Editing a nanobody against ComFB

The surface this nanobody covers on ComFB, a late competence development protein from Chromatiaceae, is mostly helical. One helical stretch mixes acidic, polar and hydrophobic side chains and runs into a loop, with an arginine and a tyrosine from other parts of the chain nearby. Nothing here was measured: the structures and the effects on binding are all computational predictions.

The target sequence: MLSSIGNYFERLVMERIHGVLGENGSEFDTTYIEDLACVALNYLPPRYVRHAVDLASHLSDSDHRNMREEVSDAVNFAIATTQRRQGARDENLE

The starting nanobody: QVQLVESGGGLVQAGGSLRLSCAASGSLSNVNAAGWYRQAPGKQRELVAAISRLGRIAYADSVKGRFTLSRDNAKNTVYLQMNSLKPEDTAVYYCNVIDYTEYWGQGTQVTVSS

Residues are numbered sequentially along each chain, without an antibody numbering scheme. Every edit is in the nanobody, and each variant is compared with the parent, meaning the best design so far.

Ala50Tyr is predicted to be very damaging. In the parent, this CDR2 alanine rests against the target's Ala80 and Thr81, whereas the variant has no reliable docked structure. A methyl group lying so close to the target probably leaves no room for an aromatic ring.

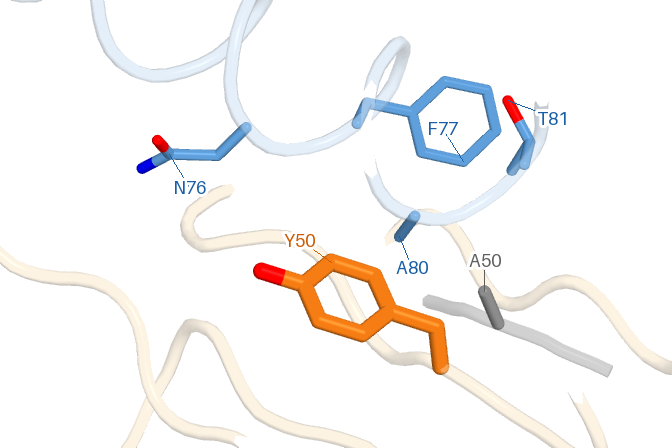
Ala50Tyr beside the target's Asn76, Phe77, Ala80 and Thr81, with the old side chain in gray, the new one in orange and target residues in blue. The close-ups each come from a single predicted structure, whose polar contacts are dashed; a bond that most other predictions lack is treated as absent in the text.

With Ile98Thr, computed binding goes down sharply. The CDR3 isoleucine lies against the target's Asn76, Ile79 and Ala80, and its backbone hydrogen-bonds to Asn76. Threonine yields no convincing complex, perhaps because its hydroxyl is poorly suited to a largely nonpolar patch.

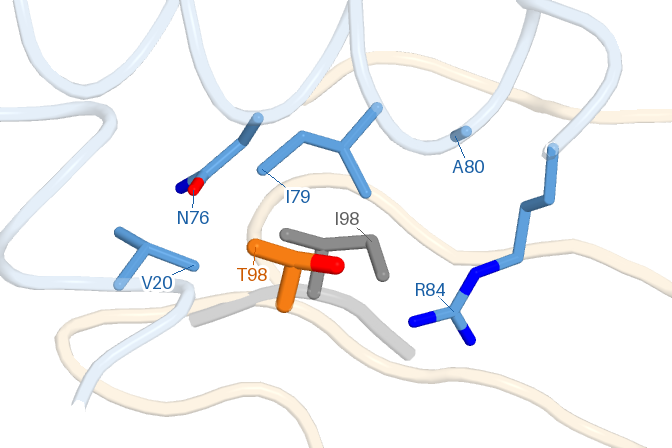
Ile98Thr among the target's Val20, Asn76, Ile79, Ala80 and Arg84.

Val31Leu + Asp99Leu is predicted to bind worse. Val31 in CDR1 sits against the target's Glu69, Ser72 and Asp73 and makes a backbone hydrogen bond to Asn76, but leucine holds no lasting contact. In CDR3, Leu99 keeps the backbone bond to the target's Arg16 and adds one to Asn76, while the binder's Ile98 loses its own. New contacts elsewhere, including a salt bridge from the binder's Arg53 to the target's Asp73, apparently do not compensate.

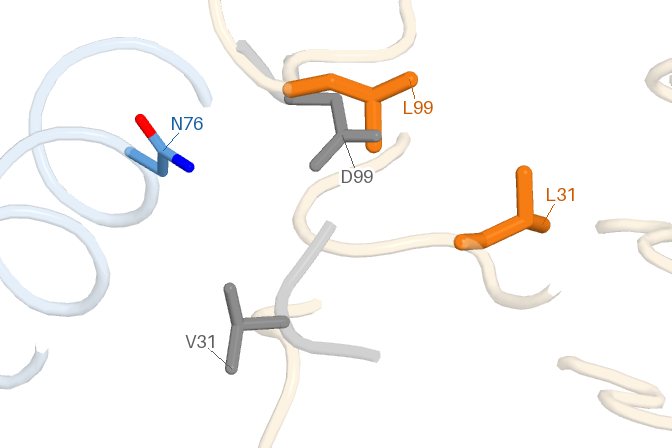
Val31Leu + Asp99Leu near the target's Asn76, with the parent laid onto the new pose.

Ser52Asp + Thr101Ser is expected to reduce affinity greatly. Ser52 in CDR2 hydrogen-bonds to the target's Tyr43 and leans on Phe77, while Thr101 in CDR3 only grazes the target's Val20. The variant cannot be placed with confidence. A charged carboxylate beside aromatic rings is a plausible cause, though the two edits are not separated.

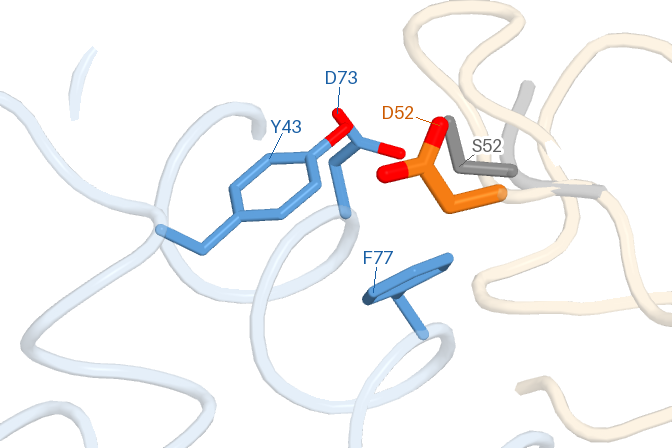
Ser52Asp with the target's Tyr43, Asp73 and Phe77, the variant laid onto the parent's pose.

Computed binding also goes down for Ser52Lys + Ile98Trp. Both edits put larger side chains at close contacts, one by the target's Tyr43 and Phe77, the other by Asn76, Ile79 and Ala80. No dependable pose emerges, and crowding at either site could be responsible.

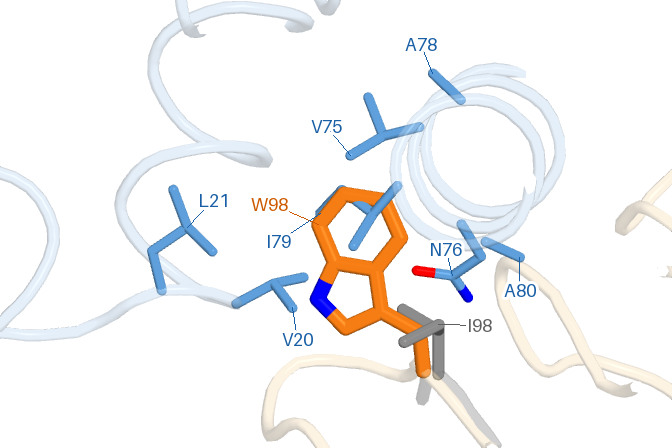
Ile98Trp near the target's Val20, Asn76, Ile79 and Ala80, the variant laid onto the parent's pose.

Arg56Tyr + Tyr100Glu is predicted to bind better. In CDR2, Arg56 lies against the target's Tyr43 and Phe77, and the new tyrosine keeps the Tyr43 contact. In CDR3, Tyr100 has a backbone hydrogen bond to the target's Arg16, whereas glutamate only brushes Arg16, Gly19 and Val20. The contacts do not explain the gain, although ring against ring and an acid near arginine are both sensible pairings. This variant becomes the parent.

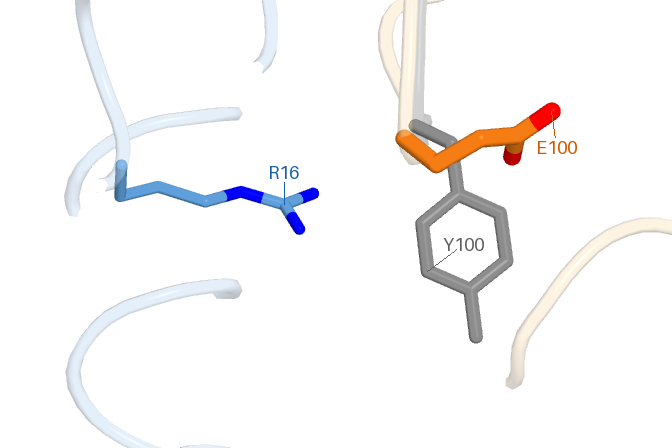
Tyr100Glu next to the target's Arg16.

Asn96Asp + Thr101Ser is predicted to be damaging. Asn96 in CDR3 hydrogen-bonds to the target's Arg84, but aspartate loses that bond and just skims Ala80. Position 101 stays in faint contact with the target's Val20, while the binder's Leu47 and Ala58 lose contacts with the target's Gln83 and Thr81, respectively. Putting an acid near an arginine does not guarantee a salt bridge.

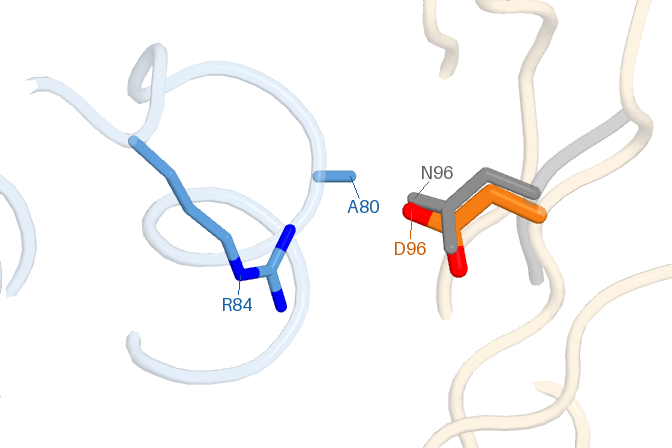
Asn96Asp with the target's Ala80 and Arg84.

For Ala33Tyr + Ile98Met, computed binding falls steeply. Ala33 in CDR1 and Ile98 both press on the target's Asn76, and the variant has no trustworthy pose. A bulky ring and a longer, unbranched chain may each disturb the fit around that asparagine.

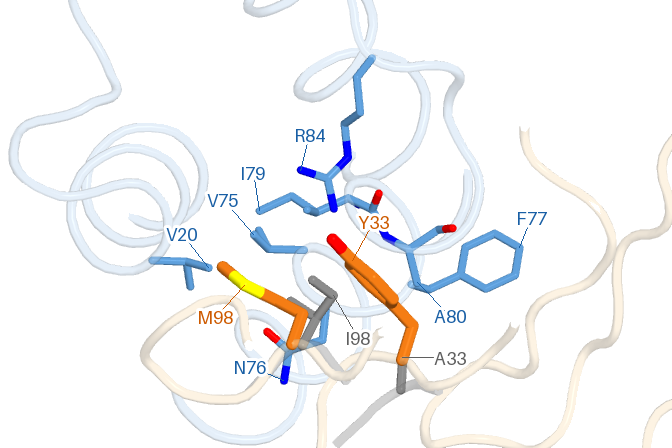
Ala33Tyr + Ile98Met around the target's Asn76, Phe77, Ile79 and Ala80, the variant laid onto the parent's pose.

Val31Ala + Glu100Tyr is expected to reduce affinity. Alanine keeps the backbone bond to the target's Asn76 but gives up valine's packing on Glu69, Ser72 and Asp73. The restored Tyr100, like the glutamate, makes only glancing contact around the target's Arg16. The lost packing is the visible cost, but removing the negative charge could matter too.

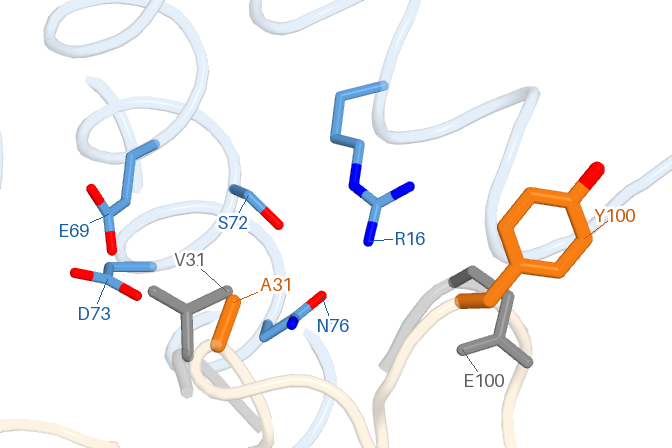
Val31Ala + Glu100Tyr with the target's Arg16, Glu69, Ser72, Asp73 and Asn76.

With Leu54Arg + Thr101Lys, computed binding goes up. Leu54 in CDR2 hardly reaches the target's Tyr43 and Asp73, whereas arginine lies along Tyr43 and forms a salt bridge with Asp73. Its long chain and charged tip suit an aromatic residue next to an acid. Lys101 remains marginal at the target's Val20, so the arginine is the likelier contributor, though it is not tested alone. Both edits are carried forward.

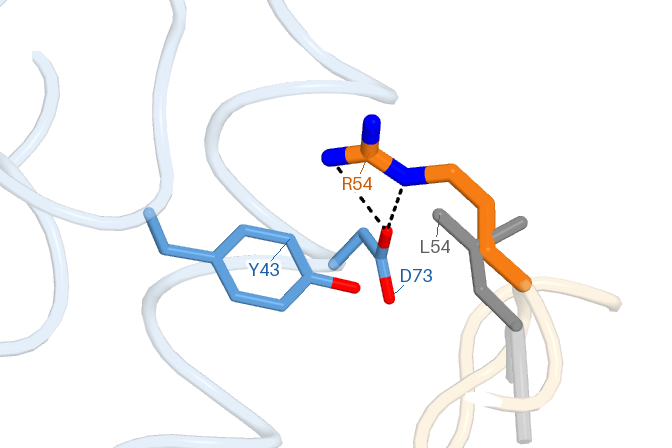
Leu54Arg with the target's Tyr43 and Asp73.

Val31Ile + Arg53Asn is predicted to bind much worse. Ile31 loses valine's packing on the target's Glu69 and Ser72, along with the backbone bond to Asn76. In CDR2, Arg53 bonds to the target's Asp73 through its backbone, and asparagine still hydrogen-bonds to that residue. The binder's Asn32 picks up contacts, but Ile98 loses its bond to the target's Asn76. As with leucine, a larger residue at 31 may be dislodging CDR1.

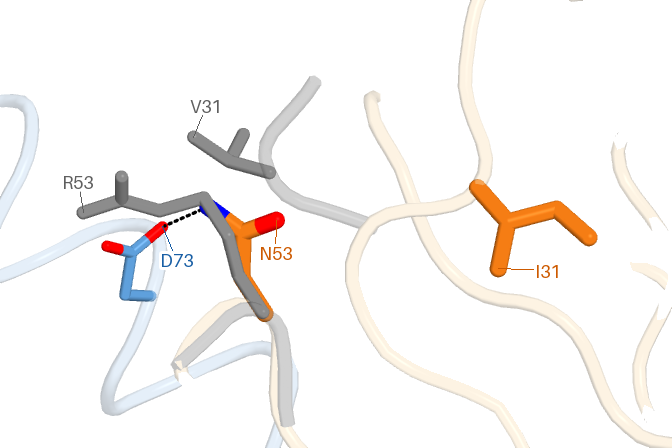
Val31Ile + Arg53Asn near the target's Asp73, with the parent laid onto the new pose.

Ala58Val + Ile98Lys is expected to reduce affinity severely. Valine in CDR2 packs against the target's Phe77, which alanine scarcely reaches. Lys98 hydrogen-bonds to the backbone of the target's Ala80 but leaves Asn76 and Ile79. The nanobody shifts, and its Val31 and Ala33 also let go of Asn76. A charge at this nonpolar patch may be driving the rearrangement.

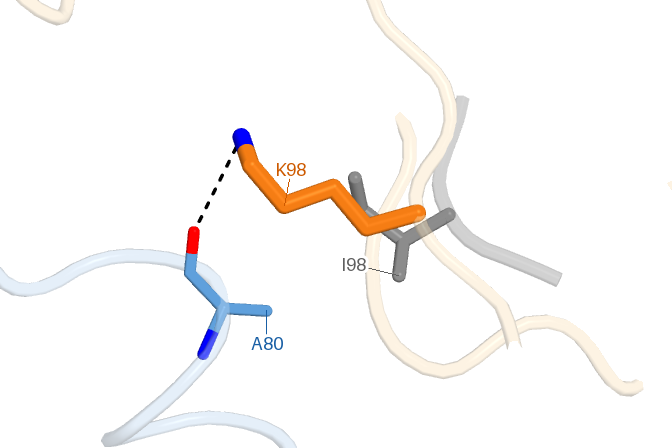
Ile98Lys beside the target's Ala80, with the parent laid onto the new pose.

Ser52Met + Arg53Gly is predicted to be highly damaging. Methionine trades serine's contacts with the target's Tyr43 and Phe77 for packing on Asn76, and glycine no longer holds Asp73. The pose moves, costing the binder's Val31 and Tyr37 their hydrogen bonds to the target. Extra bulk or a more flexible CDR2 could be to blame.

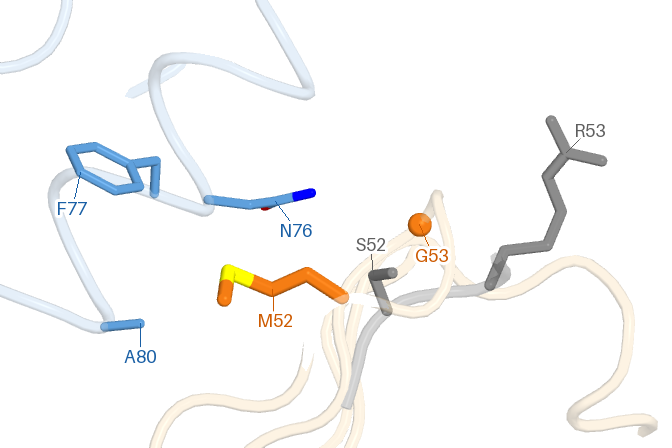
Ser52Met + Arg53Gly with the target's Asn76, Phe77 and Ala80, the parent laid onto the new pose.

Ile98Val is expected to enhance affinity. Valine keeps the packing on the target's Asn76, Ile79 and Ala80, though the backbone bond to Asn76 goes, and the framework's Trp104 gains contact with the target's Leu93. Valine is nearly threonine's shape but has a methyl in place of the hydroxyl, so their opposite outcomes suggest a snug site that prefers a nonpolar residue. This variant is the new parent.

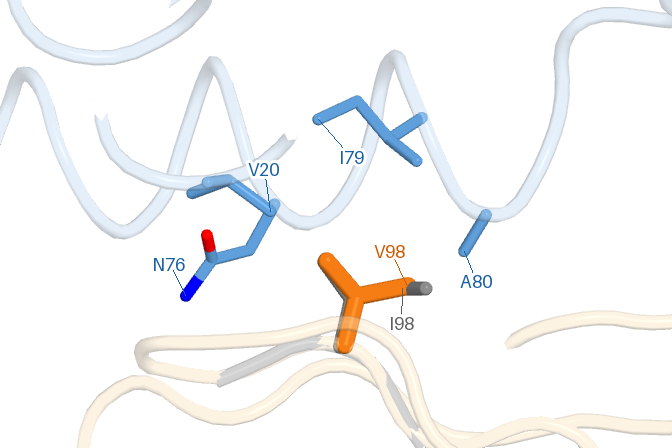
Ile98Val among the target's Val20, Asn76, Ile79 and Ala80.

Ala50Phe sends computed binding far down. The alanine's close contact with the target's Ala80 gives way to a complex that cannot be modelled confidently. Since phenylalanine fares like tyrosine, the trouble is probably ring size rather than the hydroxyl.

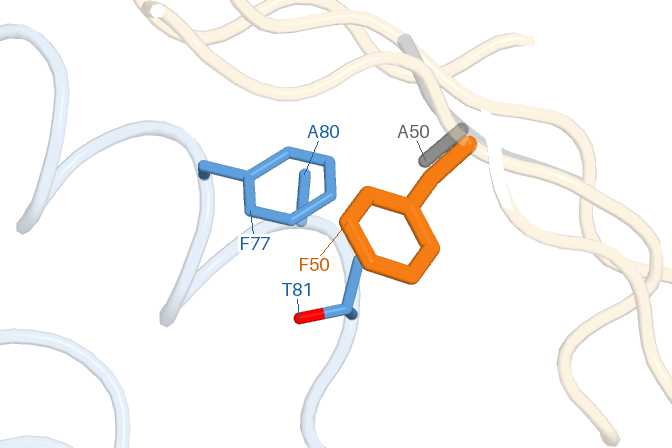
Ala50Phe near the target's Phe77, Ala80 and Thr81, the variant laid onto the parent's pose.

Arg54Leu + Glu102Trp is predicted to be tolerated, with little net change. Leucine gives up the Tyr43 packing and the Asp73 salt bridge on the target. In CDR3, tryptophan replaces a salt bridge to the target's Arg84 with broad packing on Val20, Leu21, Asn24, Ser26, Ile79 and Gln83, plus a backbone bond to Asn24. The new packing may offset the lost charge pairs, but the parent stays.

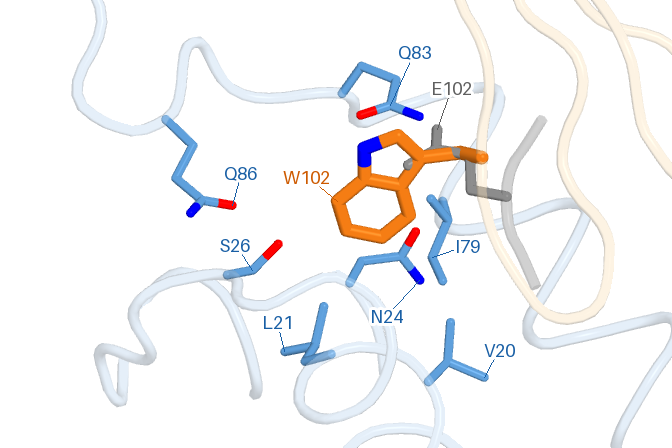
Glu102Trp among the target's Val20, Leu21, Asn24, Ser26, Ile79 and Gln83.

The best design overall carries Leu54Arg + Arg56Tyr + Ile98Val + Tyr100Glu + Thr101Lys. It is predicted to bind far better than the starting nanobody, with a confidently modelled interface in which Glu100 now forms a salt bridge with the target's Arg16.

Its sequence: QVQLVESGGGLVQAGGSLRLSCAASGSLSNVNAAGWYRQAPGKQRELVAAISRRGYIAYADSVKGRFTLSRDNAKNTVYLQMNSLKPEDTAVYYCNVVDEKEYWGQGTQVTVSS

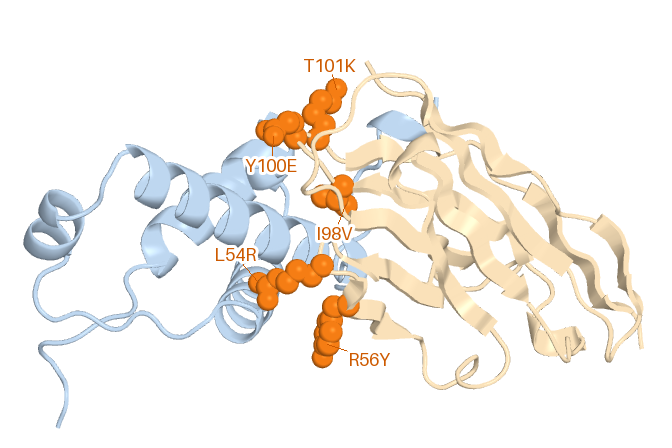
The whole final complex, with the target in pale blue, the binder in pale orange and the side chains that differ from the start as orange spheres.

Against this target, the predictions favor compact side chains along the helix from Glu69 to Thr81. Valine at binder position 98 covers Asn76, Ile79 and Ala80, and alanine at 50 fits against Ala80. These two positions have the clearest support, because they were edited alone. Paired edits also favor keeping the binder's Val31, Ala33 and Asn96, and the small, uncharged Ser52 beside the target's Tyr43 and Phe77.

Around that center, the predictions favor larger, complementary residues: Tyr56 against the target's aromatic rings, Arg54 paired with the target's Asp73, Glu100 with Arg16, and Glu102 with Arg84, although tryptophan at 102 may be an alternative. The framework's Tyr37, Arg45, Leu47, Tyr94 and Trp104 extend the modelled interface from the target's Ala80 to Leu93. The changes to avoid are rings at binder position 50 and polar or longer side chains at 98 and, less certainly, bulk at 33, bulk or charge at 52, and resizing the valine at 31.